Substitutions in a minibinder against ribosomal protein uS17

The target was small ribosomal subunit protein uS17 from Thermoplasma acidophilum.

Target sequence: MYTRNIGLDVKLPESECNDPHCPYHGKLSVRGQVLTGKVVSANMTKSAVVAREYQQYIPKYERKATKIKKYHVHVPDCIKIKPGDTVRFAECRKLAKTISFVIVEKVNQ

Starting binder sequence: SEEYEEMVADYADVLADAVMANEPDAAVDIFADIVGMIFGPIAKEIAKEVLEDFKEEVKDAKEKGDYKAIFRIAKKYVRKFFEKMAEANQ

All structures and effects on binding described here were computed, and none was measured.

The first round made the substitution K48E in the binder's third helix, where Lys48 had no lasting contact with the target. Predicted binding was essentially unchanged, and lysine was retained. Glu48 also stayed clear of the target, which probably explains why the charge reversal mattered little, although binder Glu3 and Phe39 lost their packing contacts.

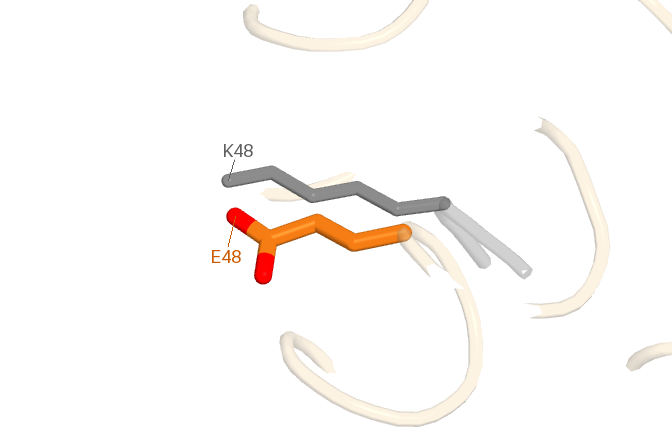
K48E, with the old side chain in gray and the new in orange; target residues, blue in other close-ups, are too distant to be drawn. The close-ups each come from a single predicted structure, whose polar contacts are dashed; a bond that most other predictions lack is treated as absent in the text.

Round two introduced A18L in the first helix, where Ala18 only grazed target Val40. Predicted binding was stronger, and this became the best design so far. Leu18 packed against Val40, suggesting that the larger hydrophobic side chain filled space that alanine had left open. Binder Tyr11 also gained a hydrogen bond to the backbone of target Thr66.

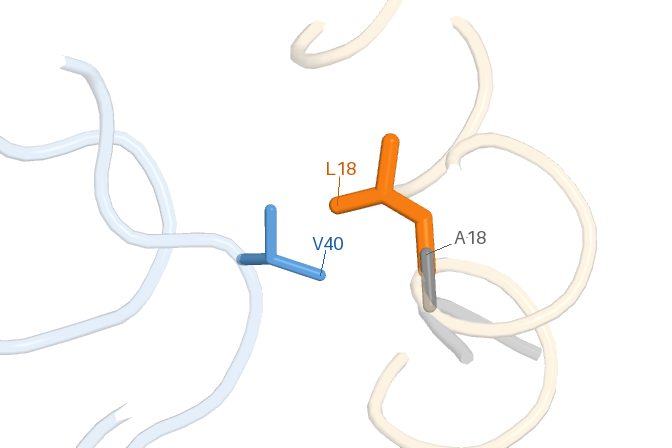
A18L beside target Val40.

In round three, L18M replaced the leucine resting on target Val40. Computed binding fell sharply, and Leu18 stayed. The variant could not be placed reliably on the target, so its contacts offered no explanation; branched leucine may have fitted better than flexible methionine.

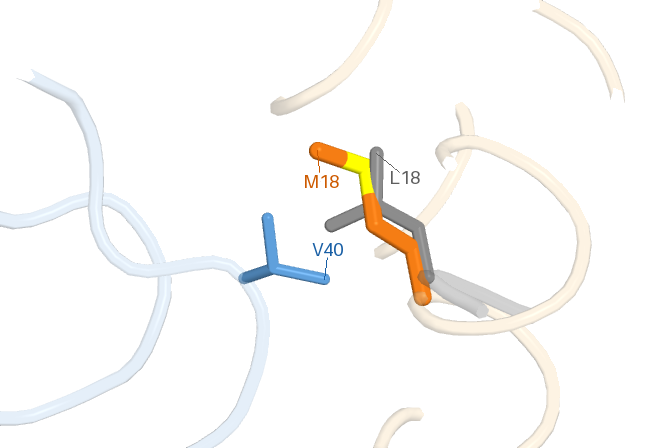
L18M beside target Val40.

Round four tested I34Q in the second helix, where Ile34 packed against target Lys38. Predicted binding was far weaker, and the substitution was dropped. No dependable binding arrangement emerged. A polar amide was plausibly a poor replacement for isoleucine against the hydrocarbon stem of the lysine.

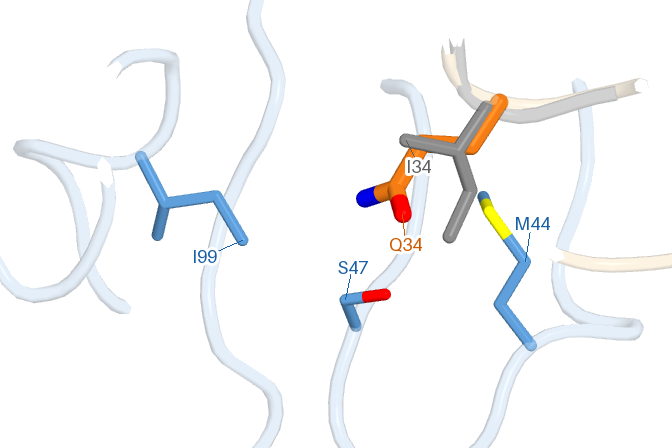
I34Q, with the old binder laid onto the new pose, near target Met44, Ser47 and Ile99.

Round five made D10Y in the first helix, where Asp10 brushed target Lys67 and Ile68. This was predicted to diminish binding greatly, and aspartate was kept. The binder's placement became uncertain, perhaps because there was too little room for a rigid aromatic ring.

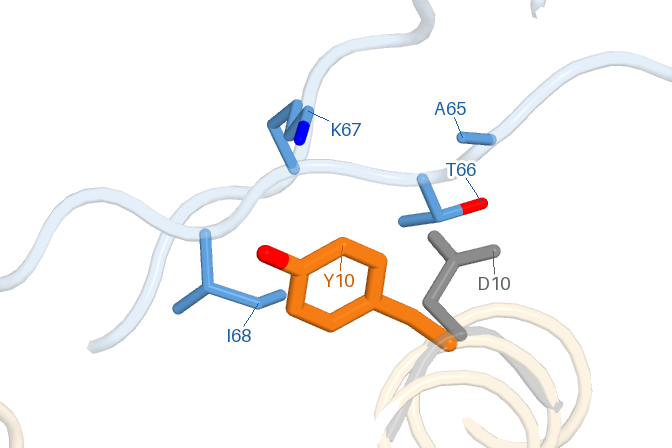
D10Y, with the old binder laid onto the new pose, near target Thr66, Lys67 and Ile68.

In round six, M37D changed a second-helix methionine that lay against target Lys38. Computed binding went up slightly, and the substitution was carried forward. Asp37 formed a salt bridge with the same lysine, so pairing with its positive charge appeared to be worth a little more than packing against it.

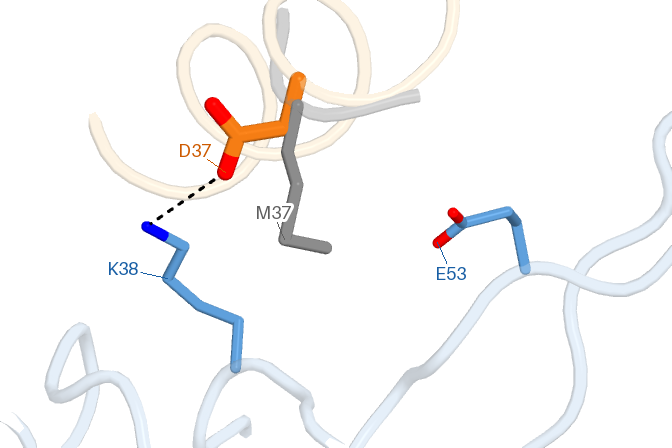
M37D with target Lys38 and Glu53.

Round seven introduced I42R in the third helix, where Ile42 made no consistent contact with the target. Predicted binding was stronger, and Arg42 joined the best design so far. The arginine made no consistent contact either, leaving the gain unexplained by the interface.

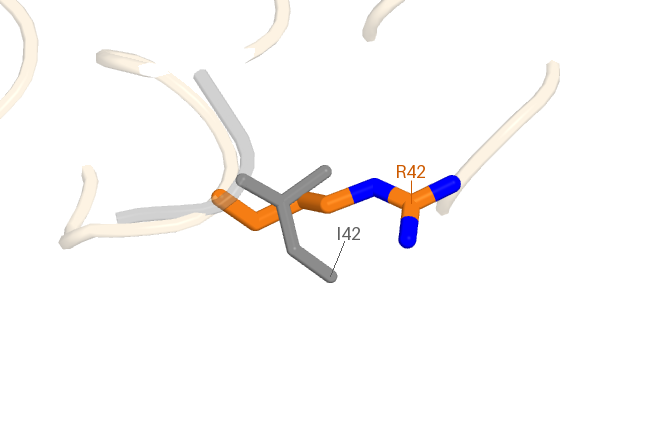
I42R, with no target residue near enough to be drawn.

Round eight applied D37M to the aspartate paired with target Lys38. Computed binding went down slightly, so Asp37 remained. Methionine again packed on the lysine in place of the salt bridge, and binder Ile38 lost contact with target Thr66. This agreed with a small preference for the charge pair.

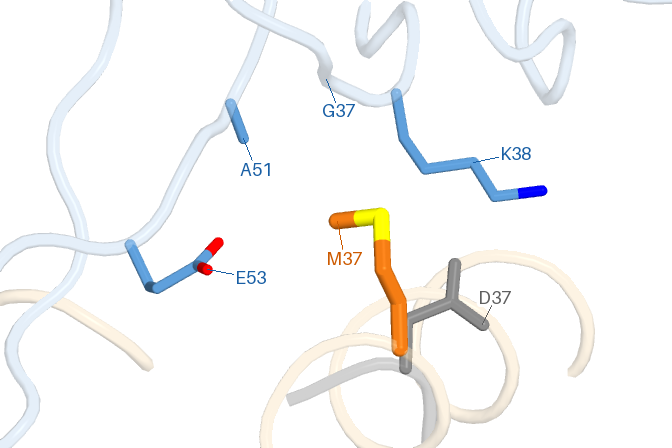
D37M with target Lys38, Ala51 and Glu53.

In round nine, M7E altered a first-helix methionine in marginal contact with target Thr66. Predicted binding was weaker, and Met7 was retained. Glu7 was just as peripheral, but binder Tyr11 lost its hydrogen bond to target Thr66 and binder Val14 its packing on target Lys70. These losses seemingly outweighed a new salt bridge between binder Glu3 and target Arg63.

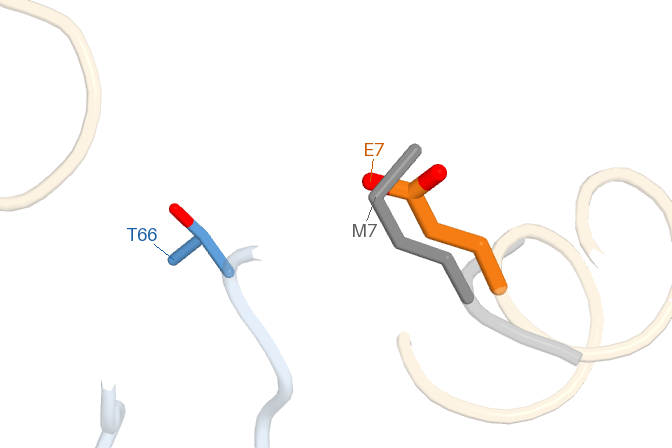
M7E beside target Thr66.

Round ten tested A21S at the end of the first helix, where Ala21 sat against target Ser41. Computed binding hardly moved, and alanine stayed. Ser21 packed on the same residue, its hydroxyl apparently adding nothing useful, while binder Val14 and Ile38 lost contact with target Ala51 and Thr66, respectively.

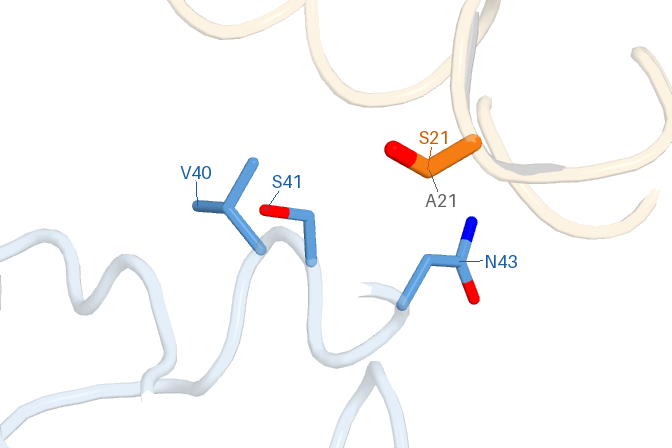
A21S with target Val40, Ser41 and Asn43.

Round eleven made I38H in the second helix, where Ile38 packed against target Glu53 and Thr66. The substitution was predicted to diminish binding and was set aside. His38 still touched Glu53 but exchanged Thr66 for target Ile68, and binder Tyr11 lost its hydrogen bond to the Thr66 backbone. The flat, polar ring probably fitted this surface less well than isoleucine.

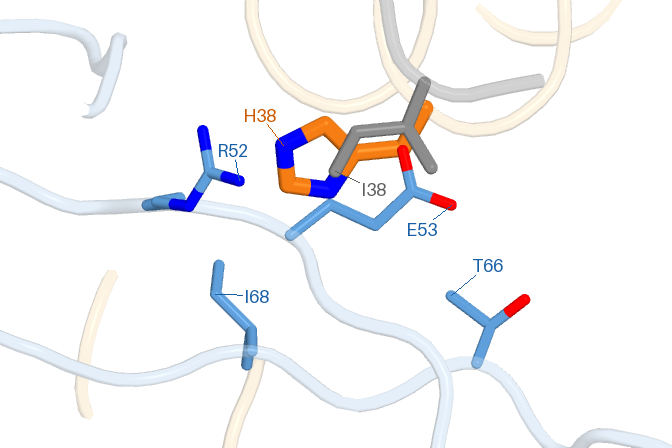
I38H with target Glu53, Thr66 and Ile68.

Round twelve combined D37M + F39G in the second helix, where Asp37 formed the salt bridge with target Lys38 and Phe39 rested on target Thr66. Computed binding went up, and both substitutions were adopted. Met37 packed on Lys38, while Gly39 only skimmed target Glu53. Binder Tyr11 and Val35 now packed against Glu53, and Tyr11 moved its hydrogen bond there from Thr66; a salt bridge between binder Glu6 and target Lys67 was lost. Because D37M alone had been slightly unfavorable in the same background, the gain pointed to F39G. Removing the bulky ring may have let its neighbors settle around Glu53.

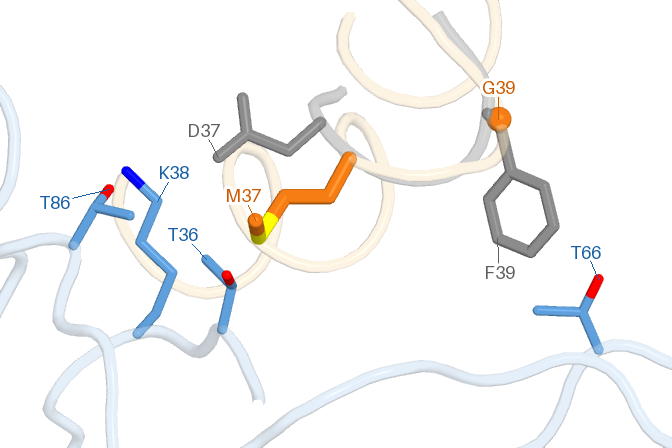
D37M + F39G with target Thr36, Lys38, Thr66 and Thr86.

In round thirteen, D10V + M37S replaced an aspartate lightly touching target Ile68 and the methionine on target Lys38. Predicted binding stayed about level, and neither was kept. Val10 packed on Ile68, whereas Ser37 left Lys38 and scarcely reached target Glu53. Binder Asp33 took up packing and a salt bridge with Lys38, and binder Ile38 lost target Tyr54. Gains and losses may have cancelled, although the two effects could not be separated.

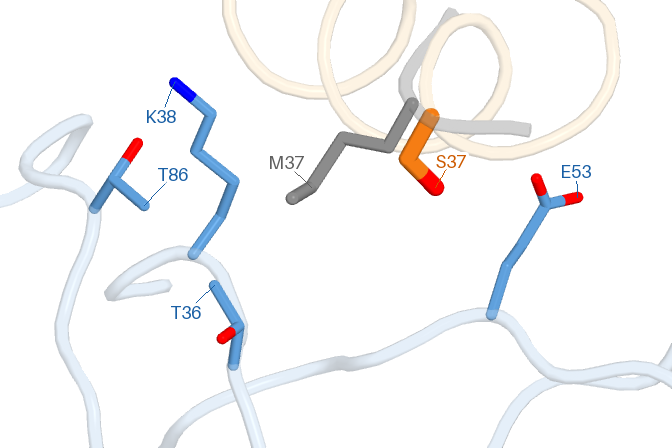
M37S with target Thr36, Lys38, Glu53 and Thr86.

Round fourteen tested D10Y + V35H, where Asp10 grazed target Ile68 and Val35, in the second helix, packed on target Glu53. Predicted binding was much weaker, and the pair was discarded. No trustworthy complex was obtained. D10Y had done similar harm in an earlier background and may have been sufficient here, so the effect of V35H remained unknown.

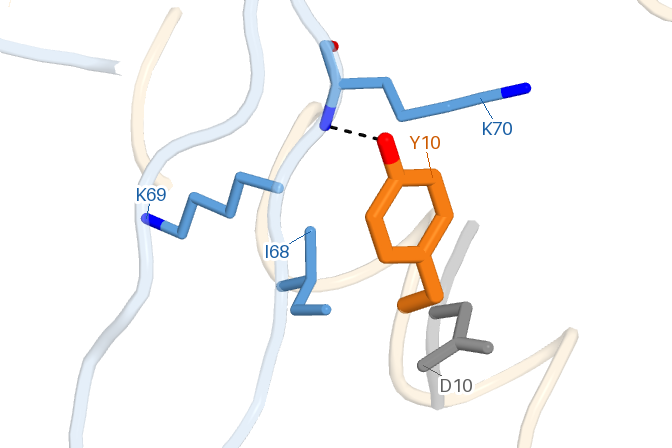
D10Y, with the old binder laid onto the new pose, near target Ile68, Lys69 and Lys70.

Round fifteen introduced Y11L in the first helix, where Tyr11 hydrogen-bonded to target Glu53 and packed against Glu53, Lys67 and Ile68. Computed binding went down steeply, and tyrosine was retained. Leu11 held only Ile68; binder Val35 lost Glu53, and binder Ile38 lost target Tyr54 and Gln55. New contacts from binder Glu6 and Met7 did not compensate. The ring and hydroxyl together seemed to organize this region in a way leucine could not.

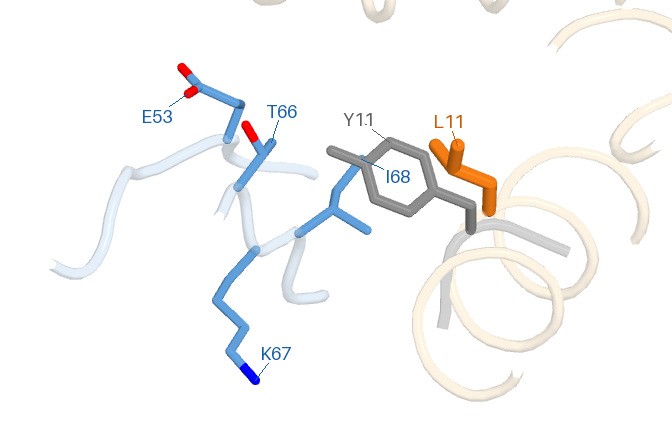
Y11L with target Glu53, Thr66, Lys67 and Ile68.

In round sixteen, D10L replaced the aspartate at the edge of target Ile68. Predicted binding was about the same, and Asp10 stayed. Leu10 made equally faint contact, suggesting that its added hydrophobic surface went largely unused.

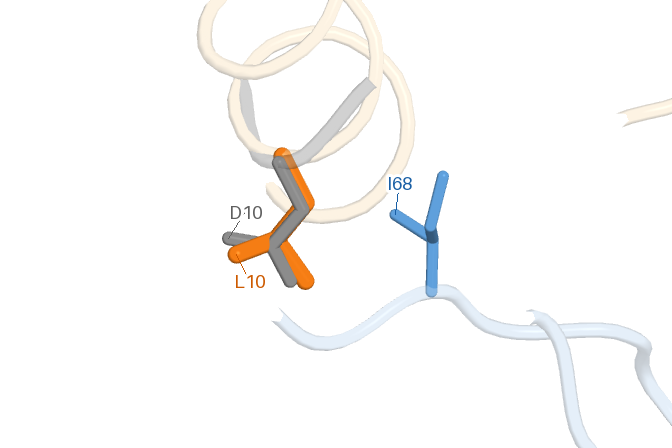
D10L beside target Ile68.

The best design overall came from round twelve and carried A18L + F39G + I42R, position 37 having returned to methionine. Its predicted binding was far stronger than that of the starting design, and its interface was modelled with confidence.

Final binder sequence: SEEYEEMVADYADVLADLVMANEPDAAVDIFADIVGMIGGPRAKEIAKEVLEDFKEEVKDAKEKGDYKAIFRIAKKYVRKFFEKMAEANQ

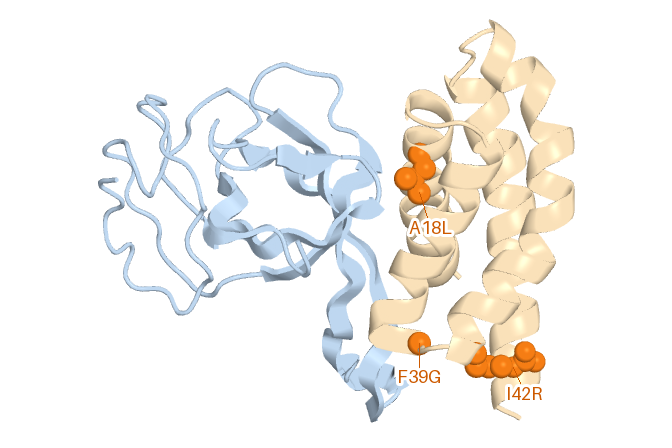
The final complex, with the target in pale blue, the binder in pale orange and side chains that differ from the start as orange spheres.

Taken together, the predictions favored an interface carried by the binder's first two helices. They called for tyrosine at position 11 to reach target Glu53, Lys67 and Ile68, and for branched hydrophobic side chains at three further positions: Leu18 on target Val40, Ile34 on target Lys38, and Ile38 across target Glu53, Tyr54, Gln55 and Thr66. Other modelled contacts went untested, including the packing of binder Val14 and Ile30, the salt bridges from binder Asp13 and Asp17 to target Lys70, and the hydrogen bond from binder Asn22 to the backbone of target Val40.

The predictions also preferred glycine to phenylalanine at binder position 39 and, for no evident reason, arginine to isoleucine at 42. Aspartate had a slight edge at 37, though it was examined only alongside Phe39, and either alanine or serine served at 21. The choices to avoid, by the same predictions, were tyrosine at position 10, leucine at 11, methionine at 18, glutamine at 34 and, less severely, glutamate at 7 and histidine at 38.